A surface that mixes exposed leucines with acids and amides sets an antibody a double problem: it must cover the hydrocarbon without stranding polar groups away from water. The site studied here, on a DUF6972 domain-containing protein from Cyanophyceae, was such a surface. All structures and binding outcomes described were computed, and none was measured.

Target sequence: MPLEDGDKRKPPRGLNLAERHVQKHLPDTPQMLKLLKEDGKAHVFNDLQTLLEVTEALFESGEFVGTVRGHERYGMYFDRAIGYRIDLEGTRLPLYFAEMKIIKGEYHVIPRTKPSEVI

Starting antibody Fv: VH: QVQLVQSGAEVKKPGASVKVSCKASGYTFDRSFMHWVRQAPGQGLEWMGYIIPVFGVTSYHQNFKDRVTMTRDTSISTAYMELSRLRSDDTAVYYCARQISSSGTGIPLDIWGQGTTVTVSS VL: DIVMSQSPSSLSASVGDRVTITCKSSQSLYNIVYQRNALAWYQQKPGKSPKLLIYWADTLESGVPDRFSGSGSGTDFTLTISSLQPEDFATYYCQQSLDDYTFGQGTKLEIK

Modelled complex:
């Protein structure tokens, strides 16, 4: 059931970046290209500038969307595509949602089509 | 004017470490990837790795990943490369080089530092 | 690792000659994101840093003379100098930027 009042908490500042997740969400990195080959698709921000802008927006305005096994998630929609999903044919799906996932003092951001499913 | 200025030549003994600096000017330092490339005397260019300055995130070539550390200080627009447990075959000129684009790493290296000669001899 | 092989290792030519240097990769350099080949060419003169000439296999870097051109796709690439000038004495390197950013071994061009 959805919460009636919604949780208004905001992501804490001062978290450490989960560095292992940065490059696979940037276009044309070896990590992204490897993921595309292995999984048949990859989700990337448009560029490093967009990743930085989305990250700051999530810290300022991201809404709590749930906790799963200690993993807090914060997300928001954007009024412009902030990234795309690309497949092995080079077909792109524009992405308008981004999510910050927090695990034990680390964070990373993921461009998505919609919020992660939460039970 | 975009410029990368590196620290001066170093002479080291085997087993020591060296830390080379690369100061950037004329562009937004923290939003471009910085690469390190070395060149042994009479040899070709060898890519060592890169850093994404805004995050400090690195990617190292397999041959160096256990001995190289790349860092930066964004307040002074400076990148650093430290190579530990030096051996005589680490004698080379070490270059920093900027990647053209603020996204991805598939974009070529358009601006290079002047190079730093590191000599490792007993 | 993607292995990059250049040929020839060295050559001598006269001013005005057409010069061709080849670069072969152990696997395709096609970049699906940009739909171009992730291949660059650099020039390095003695005692100097490398200089970018060409990227995406065939795109000329700003300020590079138009006598330089690049071609090829997949695994086979060529740098051409249409009319060699005295200042073109240098070593030339190809580089893949698809994985681990490896360089070819270089081609030394000597002008007679």
């Amino acid at each position: 059931m959805p919460l009636e009042d919604g949780d208004k908490r905001k992501p804490p500042r001062g978290l450490n970046l989960a560095e292992r997740h940065v490059q696979k969400h940037l276009p044309d990195t070896p990590q992204m290209l490897k993921l595309l080959k292995e999984d048949g698709k990859a989700h990337v921000f448009n560029d490093l500038q967009t990743l930085l802008e989305v990250t700051e927006a999530l810290f300022e305005s991201g809404e709590f969307v749930g906790t799963v096994r200690g993993h807090e998630r914060y997300g928001m929609y954007f009024d412009r595509a902030i990234g795309y999903r690309i497949d092995l044919e080079g077909t792109r799906l524009p992405l308008y949602f981004a999510e910050m996932k927090i695990i034990k003092g680390e964070y990373h951001v993921i461009p998505r089509t919609k919020p992660s499913e939460v039970i | 004017q975009v410029q990368l200025v590196q620290s001066g030549a170093e002479v080291k003994k085997p087993g020591a470490s060296v830390k080379v600096s690369c100061k950037a000017s004329g562009y937004t330092f923290d939003r471009s990837f910085m690469h390190w490339v070395r060149q042994a005397p009479g040899q070709g260019l060898e890519w060592m790795g890169y850093i994404i300055p805004v995050f400090g995130v690195t990617s190292y070539h397999q041959n160096f990943k256990d001995r190289v550390t790349m860092t930066r200080d964004t307040s002074i627009s400076t990148a650093y490369m430290e190579l530990s447990r030096l051996r005589s075959d680490d004698t080379a000129v070490y270059y920093c080089a900027r990647q053209i684009s603020s996204s991805g790493t598939g974009i070529p290296l358009d601006i290079w530092g002047q190079g730093t000669t590191v000599t490792v001899s007993s | 690792d993607i292995v990059m092989s250049q040929s020839p290792s060295s050559l001598s030519a006269s001013v005005g000659d057409r010069v061709t240097i080849t670069c072969k990769s152990s696997q395709s350099l096609y970049n699906i994101v940009y739909q171009r080949n992730a291949l660059a060419w650099y020039q390095q003169k003695p005692g100097k840093s490398p200089k970018l000439l060409i990227y995406w296999a065939d795109t000329l870097e700003s300020g590079v003379p138009d006598r330089f051109s690049g071609s090829g796709s997949g695994t086979d690439f060529t740098l051409t100098i249409s009319s060699l000038q005295p200042e073109d004495f240098a070593t030339y390197y190809c580089q893949q930027s698809l994985d681990d950013y490896t360089f070819g071994q270089g081609t030394k061009l000597e002008i007679k």

Numbering is sequential along each chain. Antibody residues are marked VH or VL, and unmarked residues belong to the target. At the start, CDR-H2 lay against Leu17, Val22, Gln23, Leu48, Leu51 and Leu52. CDR-H3 reached Asp28 and Leu48, while CDR-L1 spanned Asp28, Met32 and the region around Gly90.

The first mutant combined VH Val57Tyr, VH Gly104Asn, VL Asn31Ser and VL Tyr101Phe. The valine had rested against Glu19 and Gln23, the glycine had grazed the Asp28 loop, and VL Asn31 had hydrogen-bonded to Asp28. Once these edits were made, the predicted interaction was severely undermined. No reliable pose emerged, so the cause could not be located.

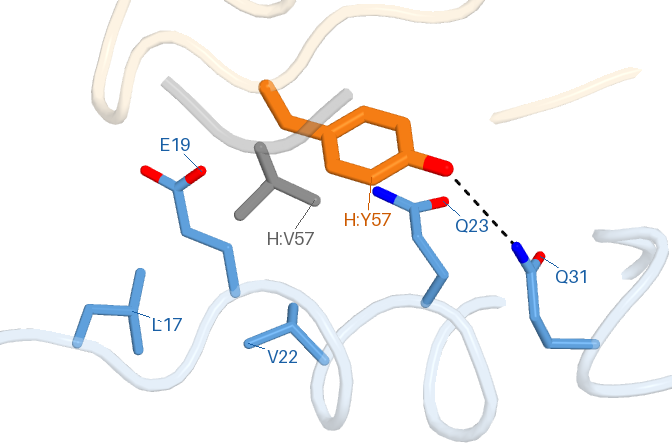
VH Val57Tyr is shown near Glu19, Val22 and Gln23, with the old side chain in gray, the new one in orange and the target's residues in blue. Each close-up shows one of several predicted models, with close polar atoms joined by dashes; the text goes by what most predictions agree on, which may be fewer bonds.

Next came VH Phe33Ile, VH Thr58His, VH Ser102Ile and VL Val33Glu. The phenylalanine had brushed Leu26 and Leu48, while the other three had made backbone hydrogen bonds to Gln23, Leu48 and Arg92, respectively. Predicted binding with this set worsened sharply, and the complex was poorly defined. A new carboxylate where the valine had met Asp28 and Met32 may have contributed.

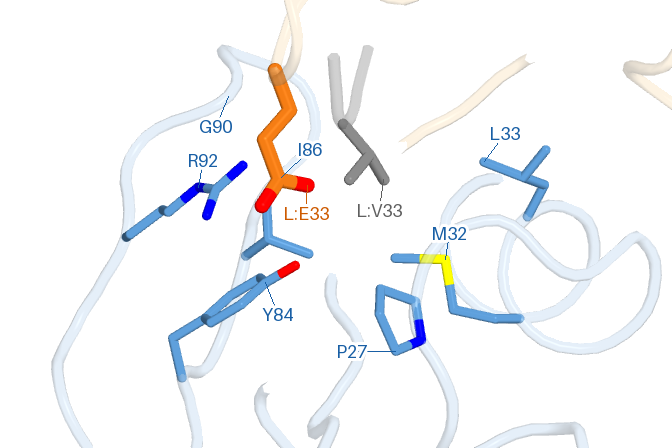
VL Val33Glu appears with Met32, Tyr84, Ile86 and Arg92, the mutant superimposed on the earlier design's pose.

The third mutant carried VH Arg31Ser, VH Phe55Leu, VH Gly104Asp and VL Asn31Ser. The arginine had hydrogen-bonded to Gln49, and the phenylalanine had nestled among Leu17, Val22, Leu48, Leu51 and Leu52. When these edits were applied, binding was predicted to weaken. VL Ser31 kept the bond to Asp28, but VH Ser31 lost Gln49 and VH Leu55 fell short of Leu48 and Leu51. Poorer coverage of the nonpolar patch was one plausible cause.

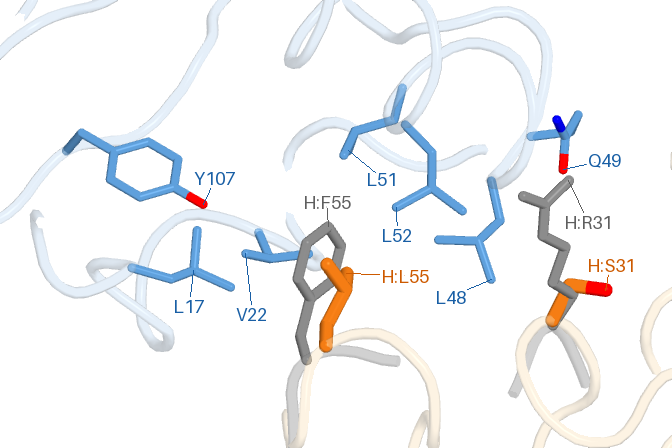
VH Phe55Leu and VH Arg31Ser are drawn with Leu17, Val22, Leu48, Gln49, Leu51 and Leu52.

VH Thr105Asp, tried alone, replaced a residue hydrogen-bonded to the backbone of Asp28. With this edit, the antibody was expected to bind about as tightly, and the starting design remained the running best. The aspartate made no lasting contact, and VH Gly106 also lost its bond to Asp28, suggesting that these bonds added little net stability.

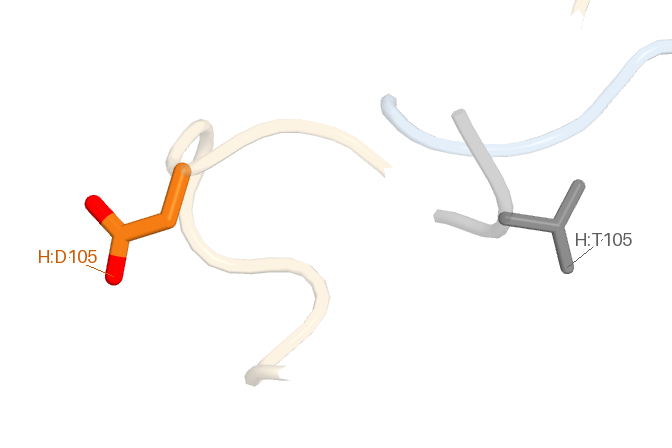
VH Thr105Asp is seen with the earlier antibody superimposed on the new pose and no target residue near enough to draw.

Another mutant joined VH Thr28Asn, VH Gly104Ser, VH Thr105Ile and VL Asp58Ser. Only the two CDR-H3 residues had touched the target, both at the Asp28 loop. Binding after these edits was, by prediction, greatly reduced. The model offered no trustworthy arrangement from which to read a reason.

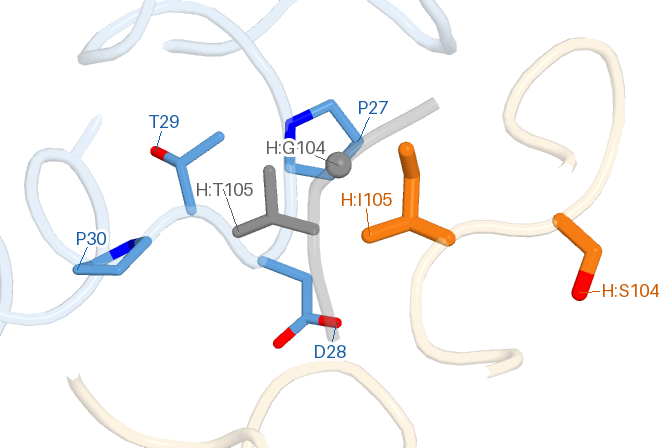
VH Thr105Ile and VH Gly104Ser are shown by Pro27, Asp28, Thr29 and Pro30, with the mutant placed in the earlier design's pose.

VH Ser102Gly removed the side chain from a residue whose backbone had hydrogen-bonded to that of Leu48. The edit improved predicted binding, and this mutant became the running best. The glycine only skimmed Asn46, Asp47 and Leu48, and the bonds from VH Gly106 and VL Asn31 to Asp28 disappeared. The contacts therefore did not explain the gain, though glycine may have allowed a less strained loop conformation.

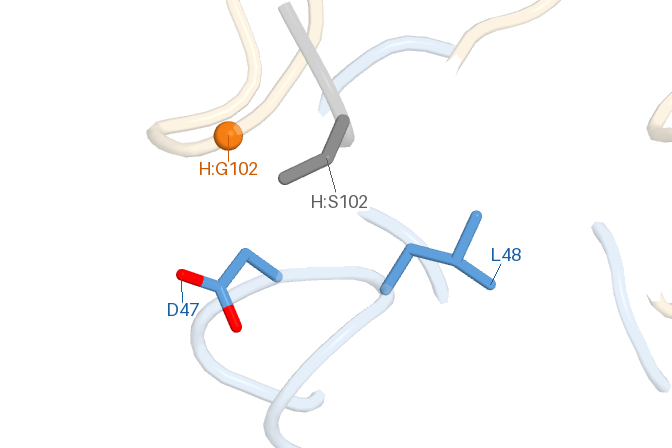
VH Ser102Gly appears beside Asp47 and Leu48.

VH Gly102Tyr then put an aromatic ring at that lightly touching position. Once it was made, the modelled interaction was badly undermined. The tyrosine merely grazed Asp47, so its bulk perhaps restricted the loop without supplying useful packing in return.

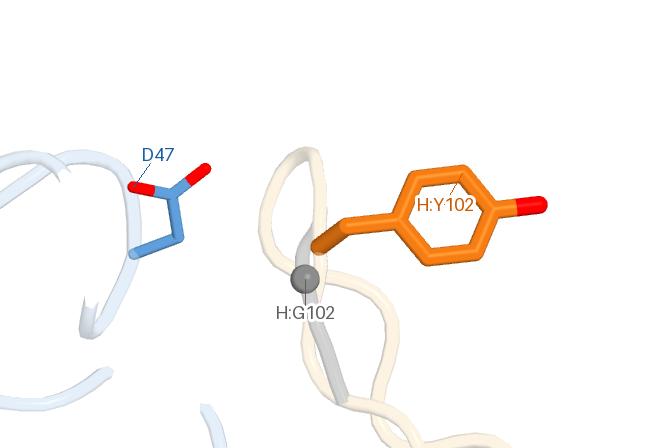
VH Gly102Tyr is drawn with Asp47.

The eighth mutant comprised VH Ile100Gly, VH Gly102Asn, VH Gly106Lys and VL Ile32Phe. VH Gly102 had lain lightly by Asp47 and VL Ile32 against Gly90, while the others had no steady partner. Computed binding with these edits worsened greatly, leaving no dependable pose. Moving the glycines of CDR-H3 could have altered its shape, but no edit was isolated.

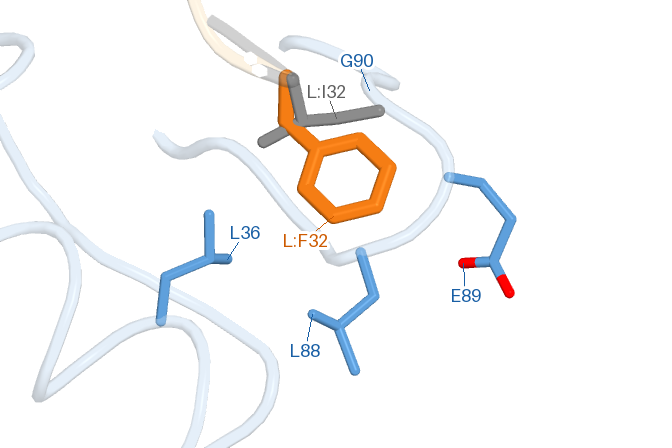
VL Ile32Phe is seen with Leu36, Leu88, Glu89 and Gly90.

VH Val54Trp enlarged a side chain that had sat against Leu48 and Leu52. When it was applied, binding was predicted to weaken drastically. The antibody could no longer be placed with confidence. Since valine and tryptophan are both hydrophobic, the likely difficulty was fitting an indole into a space suited to valine.

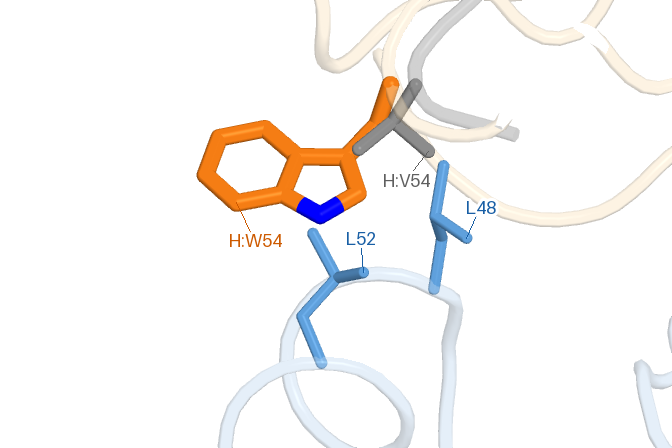
VH Val54Trp is shown next to Leu48 and Leu52.

VL Val33Glu now returned alone. In the running best, this valine touched Met32 and hydrogen-bonded through its backbone to Arg92. With glutamate, the antibody was expected to bind far less tightly. No convincing pose remained. Despite the nearby arginine, stripping water from a carboxylate beside Met32, Tyr84 and Ile86 was probably too costly.

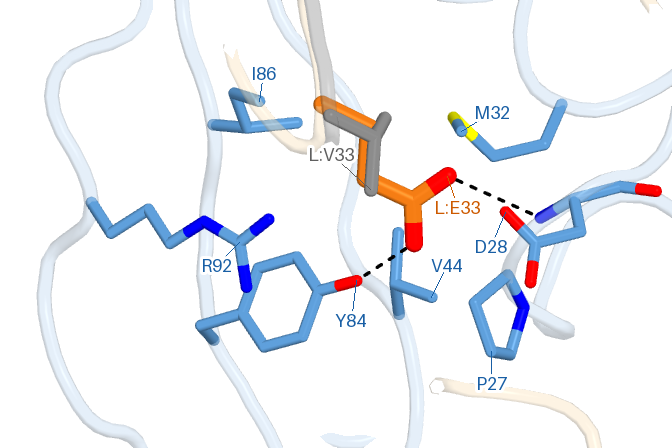
VL Val33Glu appears with Asp28, Met32, Tyr84, Ile86 and Arg92.

The following mutant brought together VH Val57Ile, VH Ser59Ile, VL Ile32Val and VL Leu98Arg. VH Val57 had contacted Glu19, Val22 and Gln23, the serine had brushed Gln23 and Gln31, and the VL residues had met Gly90 and Leu33, respectively. Predicted binding after these edits was much reduced, and the geometry was uncertain. Placing a charge against Leu33 was a possible, unproven cause.

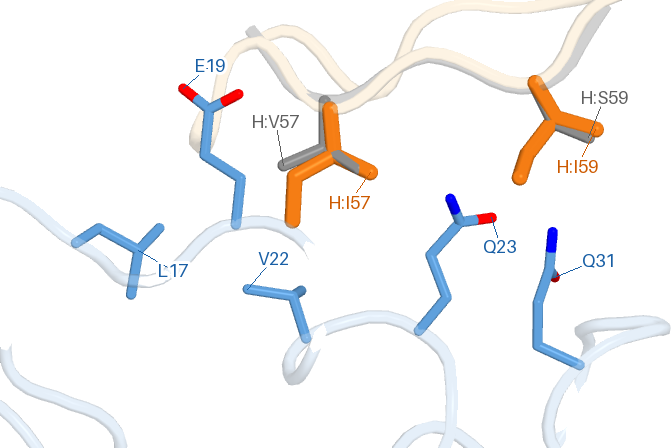
VH Val57Ile and VH Ser59Ile are drawn with Glu19, Val22, Gln23 and Gln31, the mutant overlaid on the earlier design's pose.

VH Arg31Tyr, VH Tyr50Asp, VL Leu98Ile and VL Tyr101Glu were tried together. The arginine had hydrogen-bonded to Gln49 and VH Tyr50 to Gln23 and Gln31, while the VL pair had covered Leu33 and Pro30. These edits greatly weakened predicted binding. No pose was secure, but exchanging two interface rings for acids plausibly sacrificed packing and added a desolvation cost.

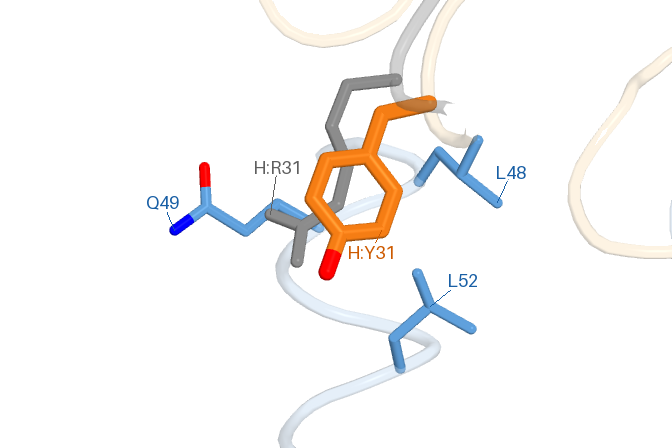
VH Arg31Tyr is seen alongside Leu48, Gln49 and Leu52.

The thirteenth mutant contained VH Asp30Thr, VH Thr105Leu, VH Ile107Val and VL Gln35Leu. The first two positions had lightly touched Leu48 and Asp28, respectively, and the others had no lasting contact. Once the edits were made, the predicted interaction was strongly undermined. VH Leu105 lay against Asp28 and Thr29 and formed a backbone bond with Pro27, but VH Arg31 lost its bond to Gln49, VH Val57 left Val22 and VL Leu98 left Leu33. Closer engagement of the loop may have drawn the antibody away from the helices.

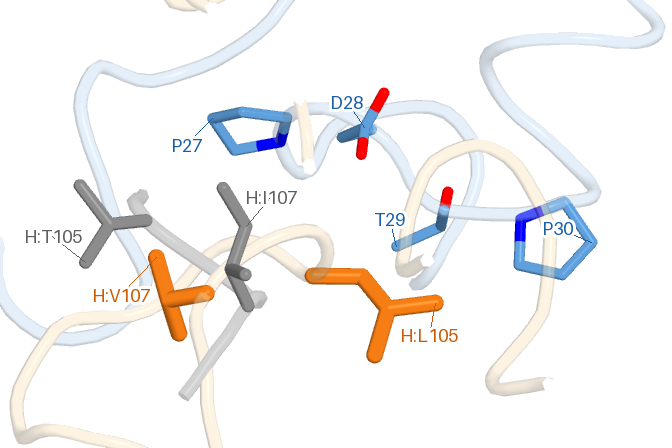
VH Thr105Leu and VH Ile107Val are shown with Pro27, Asp28, Thr29 and Pro30, the earlier antibody overlaid on the new pose.

Then came VH Arg31Ala, VH Ser103Asn, VH Gly106Ala and VL Ile32Val. The arginine had engaged Gln49 and Leu52, the serine had grazed Asp47, and the isoleucine had rested on Gly90. Modelled binding with this combination worsened. VH Ala106 and VL Asn31 gained hydrogen bonds to Asp28, while VH Ala31 and VL Val32 made only glancing contacts. The added bonds apparently did not repay the lost packing.

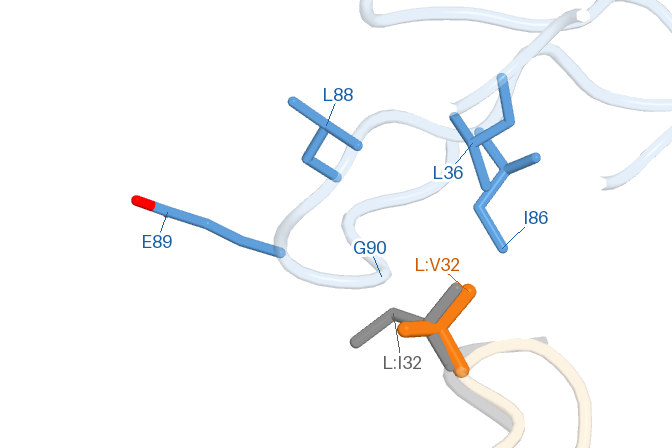
VL Ile32Val appears with Leu36, Ile86, Leu88, Glu89 and Gly90.

A further mutant introduced VH Tyr50Ile, VH Val57His, VL Ile32His and VL Tyr101Val. Both VH residues had pressed on Gln23, and the VL residues on Gly90 and Pro30, respectively. When these edits were applied, binding was predicted to weaken steeply. No well-defined complex resulted, perhaps because packing was disturbed on both chains at once.

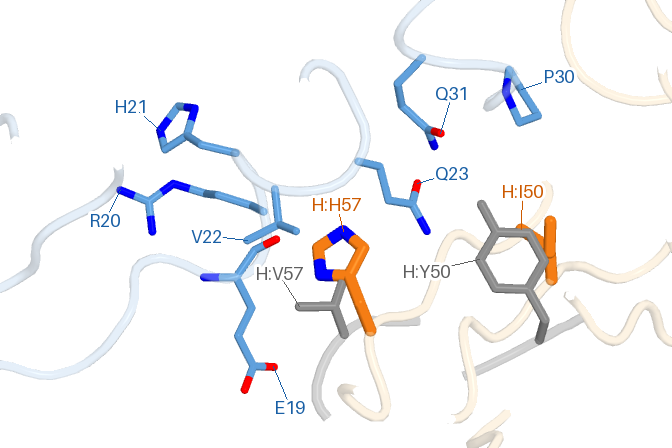
VH Val57His and VH Tyr50Ile are drawn with Glu19, Val22, Gln23, Pro30 and Gln31.

The sixteenth mutant combined VH Thr28Asn, VH Asp30Leu, VH Arg31Thr and VH Val57Ile. The original threonine had no steady partner, the aspartate had skimmed Leu48, the arginine had engaged Gln49 and Leu52, and the valine had met Glu19, Val22 and Gln23. With these edits, the antibody was expected to bind more tightly, and it became the running best. VH Ile57 kept the same partners, while the new CDR-H1 residues only brushed Leu48, Gln49 and Leu52. Less charge beside the leucines or slightly fuller packing by isoleucine might have helped, but their contributions could not be separated.

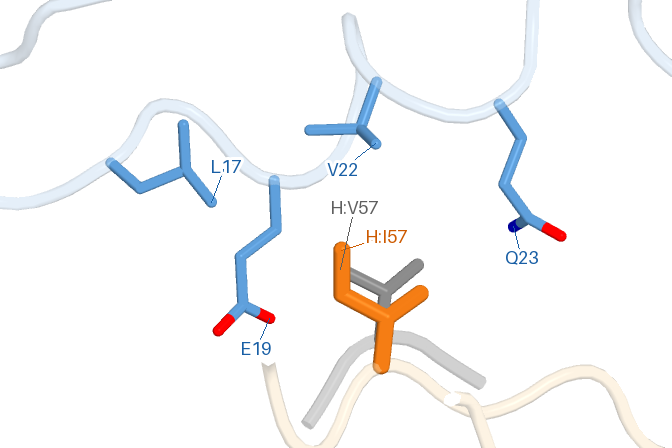
VH Val57Ile is seen with Leu17, Glu19, Val22 and Gln23.

The sixteenth mutant was the best overall, carrying VH Ser102Gly along with its own four edits. Its predicted binding was far better than that of the starting design, with moderate confidence in the modelled interface.

Final antibody Fv: VH: QVQLVQSGAEVKKPGASVKVSCKASGYNFLTSFMHWVRQAPGQGLEWMGYIIPVFGITSYHQNFKDRVTMTRDTSISTAYMELSRLRSDDTAVYYCARQISGSGTGIPLDIWGQGTTVTVSS VL: DIVMSQSPSSLSASVGDRVTITCKSSQSLYNIVYQRNALAWYQQKPGKSPKLLIYWADTLESGVPDRFSGSGSGTDFTLTISSLQPEDFATYYCQQSLDDYTFGQGTKLEIK

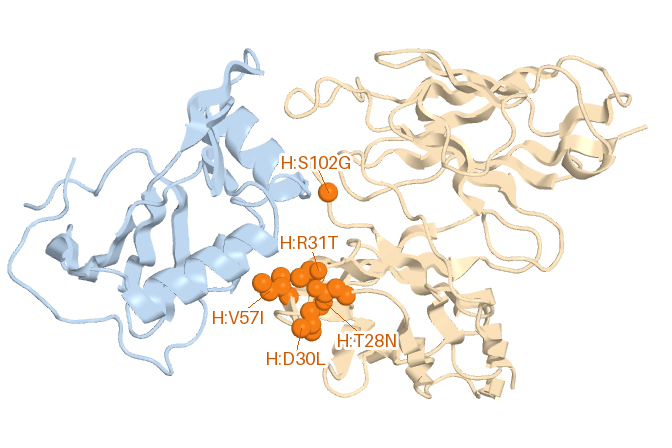
The whole final complex is shown with the target in pale blue, the antibody in pale orange and the side chains that differ from the start as orange spheres.

The predictions favored an interface built on closely fitted nonpolar side chains. In CDR-H2, this meant aromatic VH Phe55 in the leucine-rich patch, compact VH Val54 against Leu48 and Leu52, and branched VH Ile52 and VH Ile57 around Gln23, to which VH Tyr50 supplied a hydrogen bond. On the other chain, it meant uncharged VL Val33 against Met32, Tyr84 and Ile86 with its backbone bonded to Arg92, supported by VL Ile32 on Glu89 and Gly90, VL Leu98 on Leu33, and VL Tyr34 and VL Tyr101 on Pro27 and Pro30. Glycine was preferred at VH position 102. The clearest things to avoid were a large ring there or at VH position 54, and an acid at VL position 33. Hydrogen bonds to Asp28 and Gln49 could be lost while predicted binding improved, so they seemed a poor exchange for packing.